# Minibinder variants against reactive intermediate deaminase TdcF

Target, TdcF: MKNVISSELAPKAVGPYSAGIEKNGTVYLSGQLPIDAATGLMPEGIKEQTTMSLKNVESLLVSAGLSFDDVVKTTVYLSDINNFAAMNEVYQSVFKAPFPARSAFAVRDLPKGALVEIECIAIK

Starting binder: MTIVAEAAKDKDGKPWFFIYVDGVYKRLVDAEAAVEITGVKDPEDLLRRQRMVSADSRATIQR

All structures and binding outcomes here are computed rather than measured, and reflect how a structure prediction model rates each variant's interface.

Trial 1. The starting binder takes tyrosine in place of Glu6 and methionine in place of Tyr25, and predicted affinity falls sharply. Originally, Glu6 on strand 1 forms a salt bridge with target Lys55. Tyr25 on strand 3 lies against target Thr51, Lys55 and Val94, hydrogen bonds to Glu58 and makes a backbone hydrogen bond with Ser93. The variant cannot be placed reliably, perhaps for lack of the charge, the ring or both.

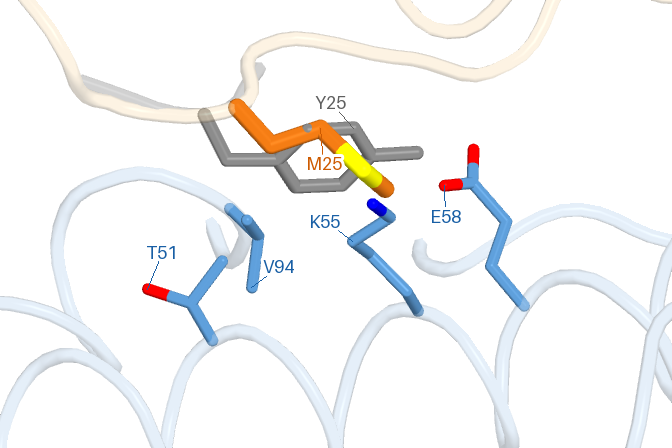
Methionine in place of Tyr25, overlaid on the earlier pose by target Thr51, Lys55, Glu58 and Val94, with the old side chain gray, the new one orange and target residues blue. In every panel, a dashed line is a polar contact in that particular model; only those that persist from model to model count as bonds in the text.

Trial 2. Asparagine in place of Asp10 and aspartate in place of Ser54 are expected to reduce affinity. In the starting binder, still the current lead, Asp10 on strand 1 only grazes target Glu8 and Leu9, and loop residue Ser54 has no lasting contact. The variant's position is uncertain, and such sparse contacts do not explain the loss.

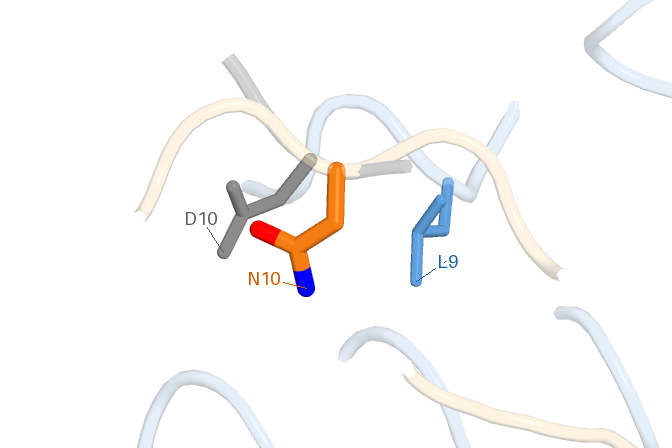
Asparagine in place of Asp10, near target Leu9.

Trial 3. With methionine in place of Lys11, the design is less likely to bind, by the model. This loop lysine rests against target Glu8, whereas the variant has no dependable placement. Methionine is similarly long but neutral, so losing a positive charge may matter, either near the target or within the binder.

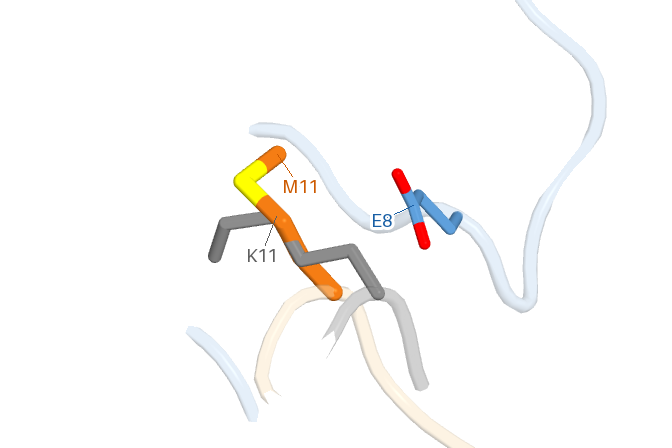
Methionine in place of Lys11, near target Glu8.

Trial 4. Aspartate in place of Phe18 and tryptophan in place of Arg63 give what is expected to be a much weaker binder. Phe18 on strand 2 leans on target Lys55, while Arg63, ending strand 5, makes no regular contact. No clear binding arrangement remains. The ring may cover the lysine's hydrocarbon stem as a short carboxylate cannot, though the two changes are not separated.

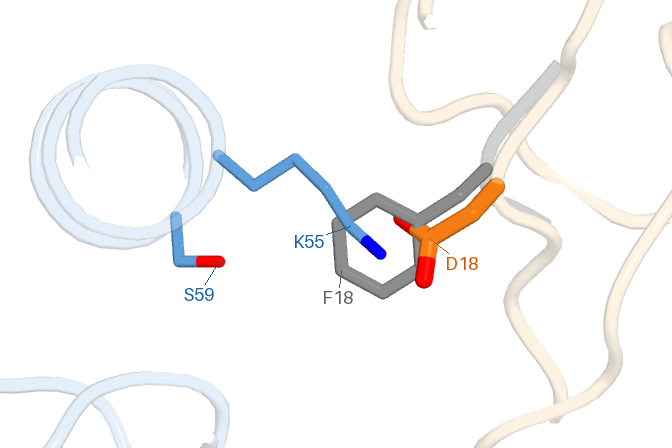
Aspartate in place of Phe18, overlaid on the earlier pose by target Lys55 and Ser59.

Trial 5. With valine in place of Phe18 and tyrosine in place of Leu28, predicted affinity drops steeply. In the current lead, Leu28 on strand 3 nestles against target Glu58 and Val62 and makes a backbone hydrogen bond to that glutamate. The variant's docking is unresolved. Tyrosine could crowd this spot, and valine could be too short to reach target Lys55.

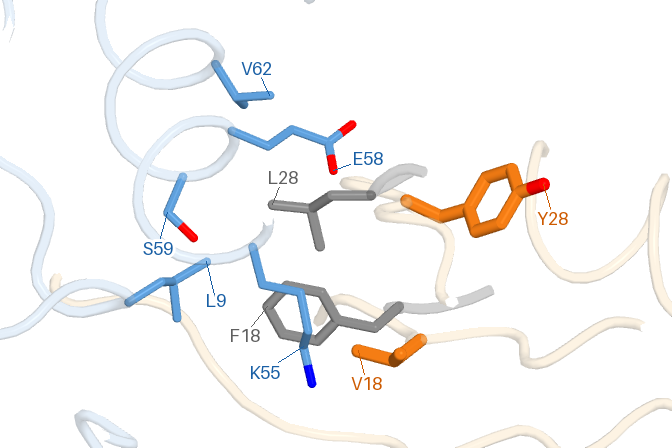
Tyrosine in place of Leu28 and valine in place of Phe18, overlaid on the earlier pose by target Leu9, Lys55, Glu58, Ser59 and Val62.

Trial 6. Arginine in place of Trp16 and isoleucine in place of Val21, both on strand 2, are expected to reduce affinity greatly. Trp16 covers target Leu9 and Val62, while Val21 has no stable partner on the target. The model finds no convincing fit, plausibly because a charged side chain suits that hydrophobic patch poorly, although this pair cannot establish it.

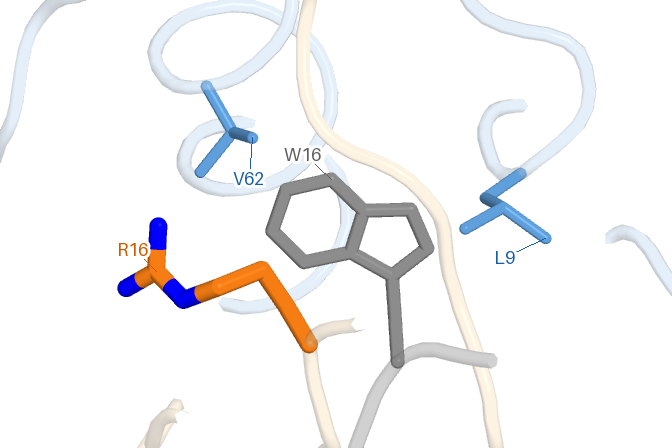
Arginine in place of Trp16, near target Leu9 and Val62.

Trial 7. With aspartate in place of Ser54 and threonine in place of Arg63, predicted affinity rises. Neither the loop position nor the end of strand 5 touches the target consistently, before or after, so contacts offer no explanation. Both changes make the binder more negative, but neither can be credited alone. The pair is carried forward in the current lead.

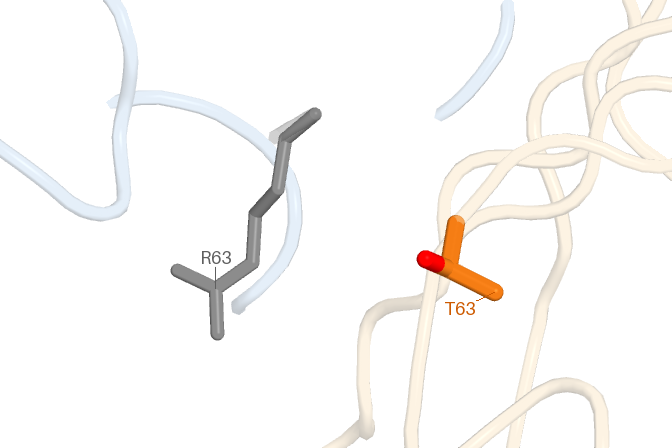
Threonine in place of Arg63, with the old binder overlaid on the new pose and no target residue near enough to draw.

Trial 8. Serine in place of Ala8 and glutamate in place of Tyr25 make binding far less likely, by the model. Ala8 on strand 1 lightly brushes target Leu9, while Tyr25 spans target Thr51, Lys55 and Val94. The new contacts cannot be assigned. Glutamate would remove the ring and could repel target Glu58, the tyrosine's hydrogen bond partner.

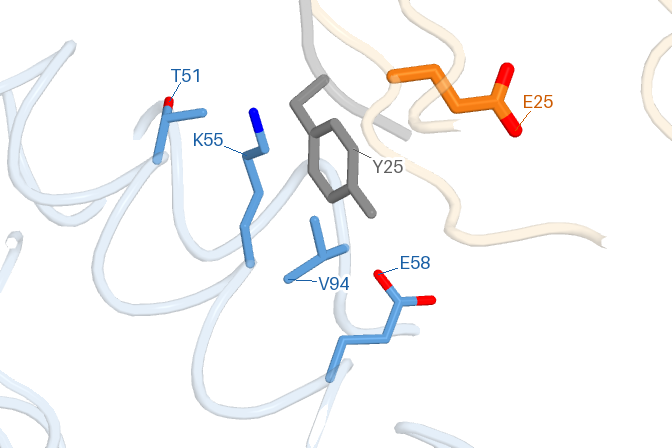
Glutamate in place of Tyr25, overlaid on the earlier pose by target Thr51, Lys55, Glu58 and Val94.

Trial 9. The variant with isoleucine in place of Phe18 and leucine in place of Arg27 is expected to be a far weaker binder. Arg27 on strand 3 only skims target Glu58, whereas Phe18 sits against target Lys55. No trustworthy complex emerges. Isoleucine is hydrophobic but lacks a flat face, so shape may matter, though losing the arginine could also contribute.

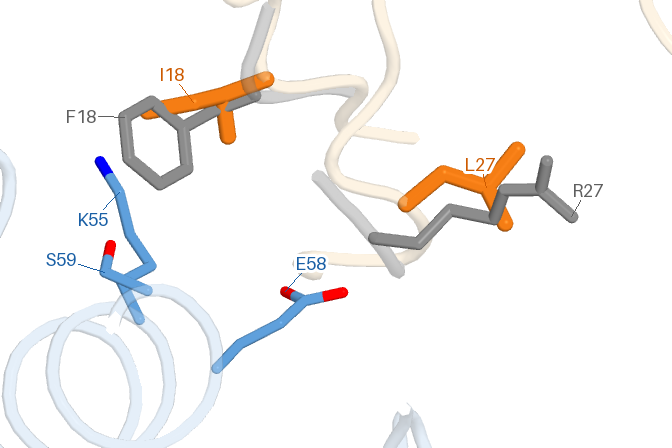
Isoleucine in place of Phe18 and leucine in place of Arg27, overlaid on the earlier pose by target Lys55, Glu58 and Ser59.

Trial 10. Asparagine in place of Leu28 sends predicted affinity far down. Leucine contacts target Glu58 and Val62, and without it the binder's position is doubtful. Asparagine is similar in size and could in principle keep the backbone hydrogen bond, which suggests that leucine's nonpolar side chain is important here.

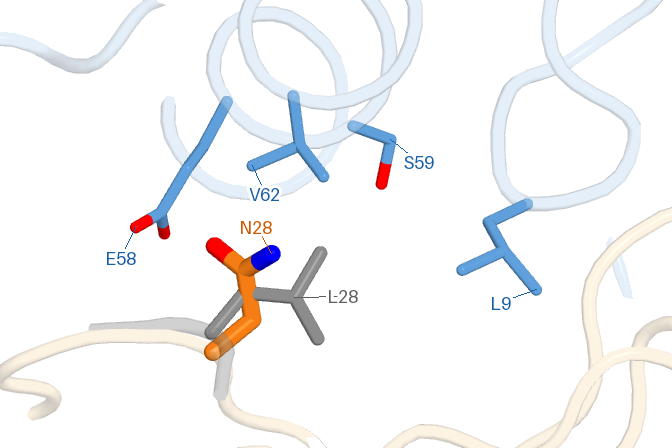
Asparagine in place of Leu28, overlaid on the earlier pose by target Leu9, Glu58, Ser59 and Val62.

Trial 11. Isoleucine in place of Val21 and lysine in place of Asp56 are expected to enhance affinity. One adds a carbon on strand 2 and the other reverses a charge on strand 5. Neither position engages the target steadily in either design, leaving the gain unexplained. Both join the current lead. Since Ile21 is tolerated here, Arg16 looks the likelier cause of the loss in trial 6.

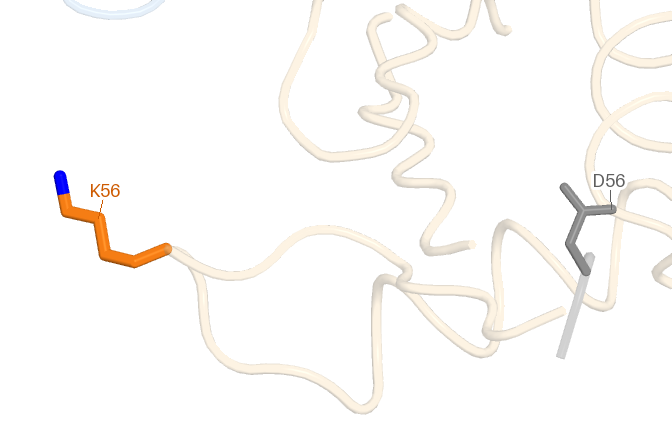
Lysine in place of Asp56, with the old binder overlaid on the new pose and no target residue near enough to draw.

Trial 12. With tyrosine in place of Glu6 and serine in place of Ala8, the model rates binding much less likely. It cannot settle where this variant sits. Tyrosine cannot keep the salt bridge to target Lys55, and serine would bring a polar hydroxyl near hydrophobic target Leu9, so either strand 1 change might be costly.

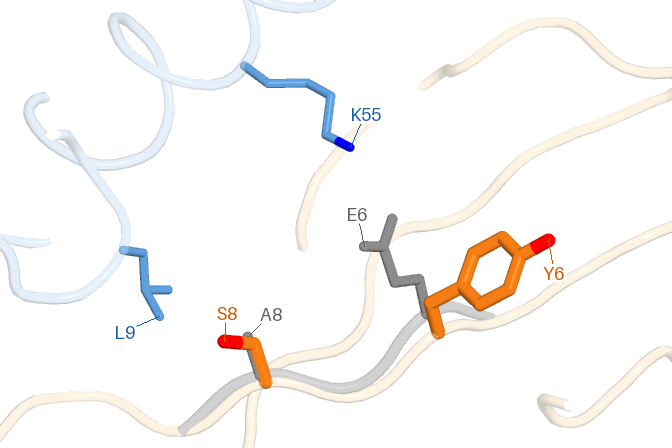
Serine in place of Ala8 and tyrosine in place of Glu6, overlaid on the earlier pose by target Leu9 and Lys55.

Trial 13. Tyrosine in place of Glu6 and glutamate in place of Tyr25 produce a large fall in predicted affinity. Both original residues engage target Lys55, one by charge and one by packing, and exchanging them leaves the complex poorly defined. Composition is unchanged, so the location of the acid and the ring appears to matter.

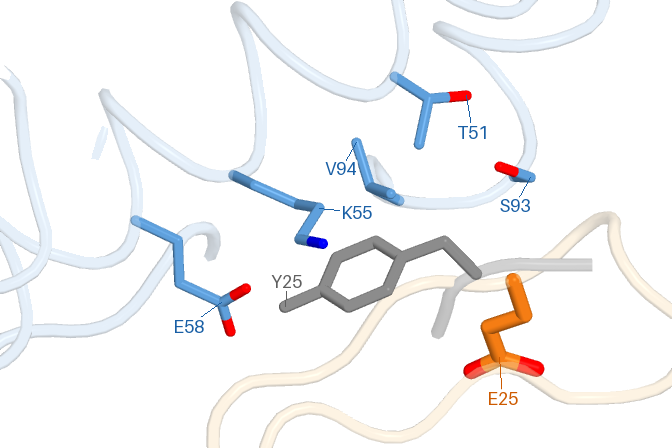
Glutamate in place of Tyr25, overlaid on the earlier pose by target Thr51, Lys55, Glu58, Ser93 and Val94.

Trial 14. Glycine in place of Ala55 gives what is expected to be a much stronger binder. The loop alanine has no persistent target contact, while glycine just reaches target Ala38 and Thr39. Binder Lys56 gains a salt bridge with target Asp36, and binder Lys11 loses its contact with target Glu8. Glycine's small size and backbone freedom may let the loop bring the neighbouring lysine into range. This variant becomes the current lead.

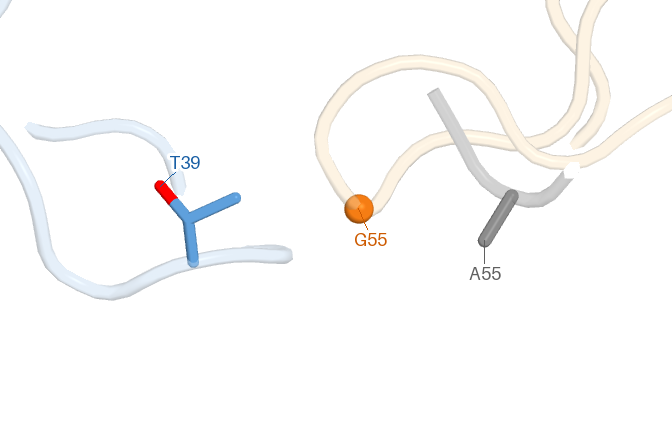
Glycine in place of Ala55, near target Thr39, with the old binder overlaid on the new pose.

Trial 15. Threonine in place of Asp10 and valine in place of Phe18 are expected to reduce affinity markedly. Asp10 has only glancing contact with target Glu8 and Leu9, and Phe18 lies along target Lys55. The variant lacks a reliable placement, as in trial 5. Their shared valine points to loss of the ring, without isolating it.

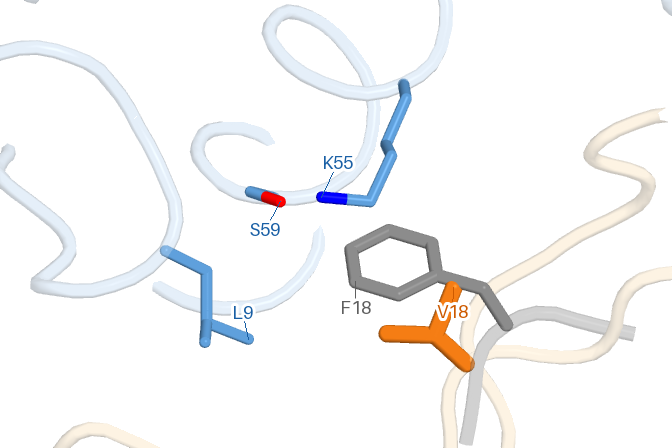
Valine in place of Phe18, near target Leu9, Lys55 and Ser59.

Trial 16. With arginine in place of Tyr20, predicted affinity falls a long way. The strand 2 tyrosine presses against target Lys55 and hydrogen bonds to it. Arginine instead forms a salt bridge with target Glu48 and puts its positive charge close to Lys55. Repulsion and the lost tyrosine contacts probably outweigh the new bridge.

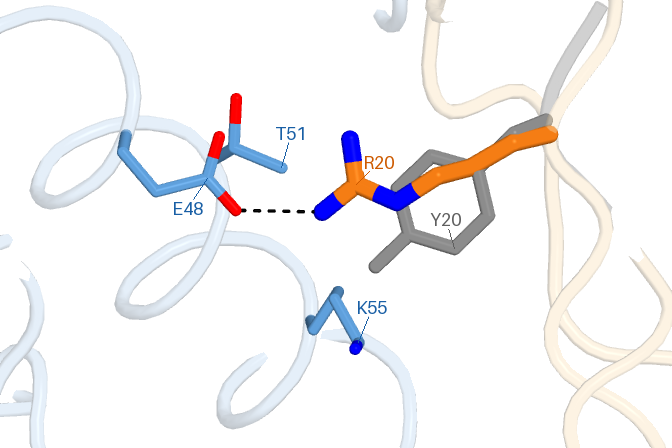
Arginine in place of Tyr20, near target Glu48, Thr51 and Lys55.

Trial 17. Serine in place of Glu6 and glutamine in place of Phe18 leave the design far less likely to bind, by the model. Target Lys55 loses both its acidic partner and an aromatic neighbour, and the binder's orientation becomes uncertain. Neutral polar side chains presumably replace neither, though their separate effects are unknown.

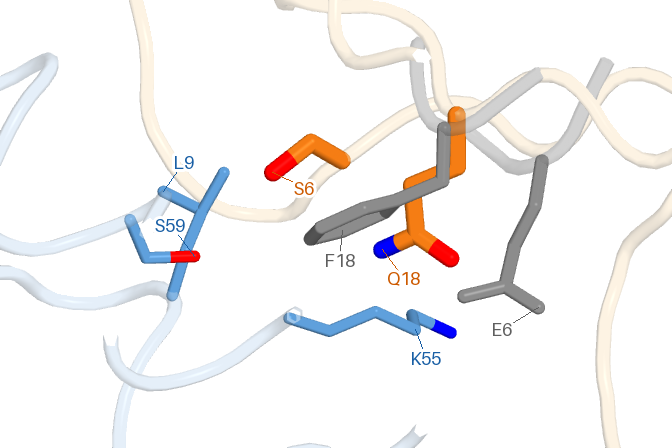
Glutamine in place of Phe18 and serine in place of Glu6, overlaid on the earlier pose by target Leu9, Lys55 and Ser59.

Trial 18. A design with leucine in place of Glu6 and histidine in place of Arg27 is expected to bind much more weakly. Its contacts are too uncertain to describe. Leucine cannot form the salt bridge to target Lys55, which seems a greater cost than altering the faint contact between Arg27 and target Glu58, but either could contribute.

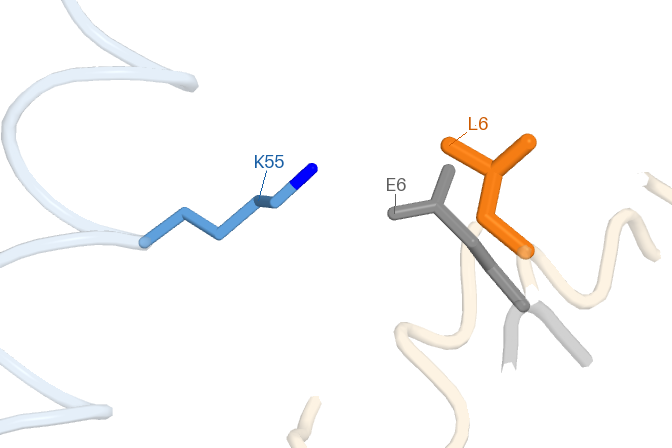
Leucine in place of Glu6, near target Lys55.

Trial 19. Arginine in place of Trp16, now on its own, lowers predicted affinity greatly. Arginine still touches target Val62 but no longer covers target Leu9. Binder Lys11 regains its contact with target Glu8, which does not compensate. The broad indole ring appears better suited to spanning the two hydrophobic residues.

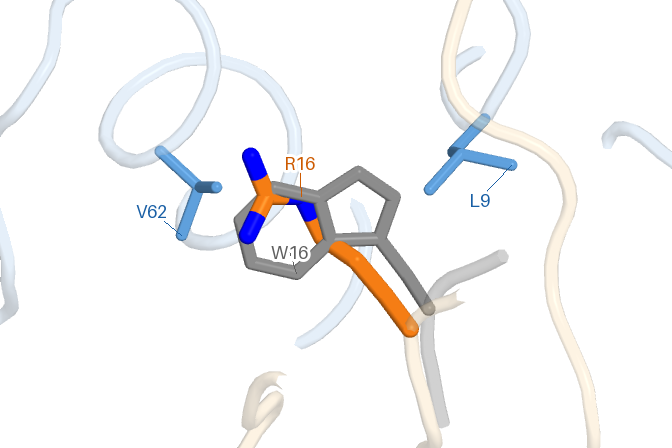
Arginine in place of Trp16, beside target Leu9 and Val62.

The best design overall is that of trial 14: MTIVAEAAKDKDGKPWFFIYIDGVYKRLVDAEAAVEITGVKDPEDLLRRQRMVDGKSRATIQT

It carries Ile21, Asp54, Gly55, Lys56 and Thr63. Its interface is confidently modelled, and it is expected to be a much stronger binder than the starting design.

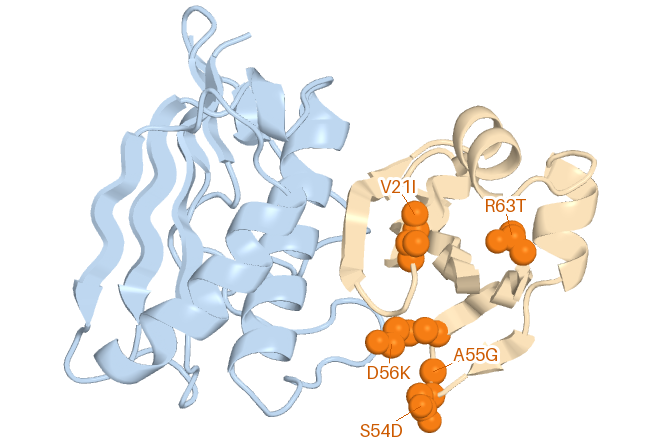
The whole final complex, with the target pale blue, the binder pale orange and the side chains that differ from the start as orange spheres.

The predictions favor a binder whose strands surround Lys55 on the target's helix with an acid and aromatic rings. Binder Glu6 supplies the salt bridge, Phe18 a flat packing surface, and Tyr20 both packing and a hydrogen bond. Binder Tyr25 extends this cover to target Thr51 and Val94 and hydrogen bonds to target Glu58. Alongside, nonpolar side chains are favored: binder Trp16 across target Leu9 and Val62, binder Ala8 beside that leucine, and binder Leu28 against target Glu58, Ser59 and Val62. Single changes support Trp16, Tyr20 and Leu28 directly, while the case for the others rests on paired changes.

At the target's loops, the model favors glycine at binder position 55, followed by a lysine that pairs with target Asp36. It disfavors arginine at binder positions 16 and 20, asparagine at 28, methionine at 11, and variants that remove the acid at 6 or the rings at 18 and 25. Added positive charge near target Lys55 calls for caution, although the final design tolerates its own Arg58 nearby. Every predicted gain keeps the central contact residues and alters positions that previously had no firm contact with the target.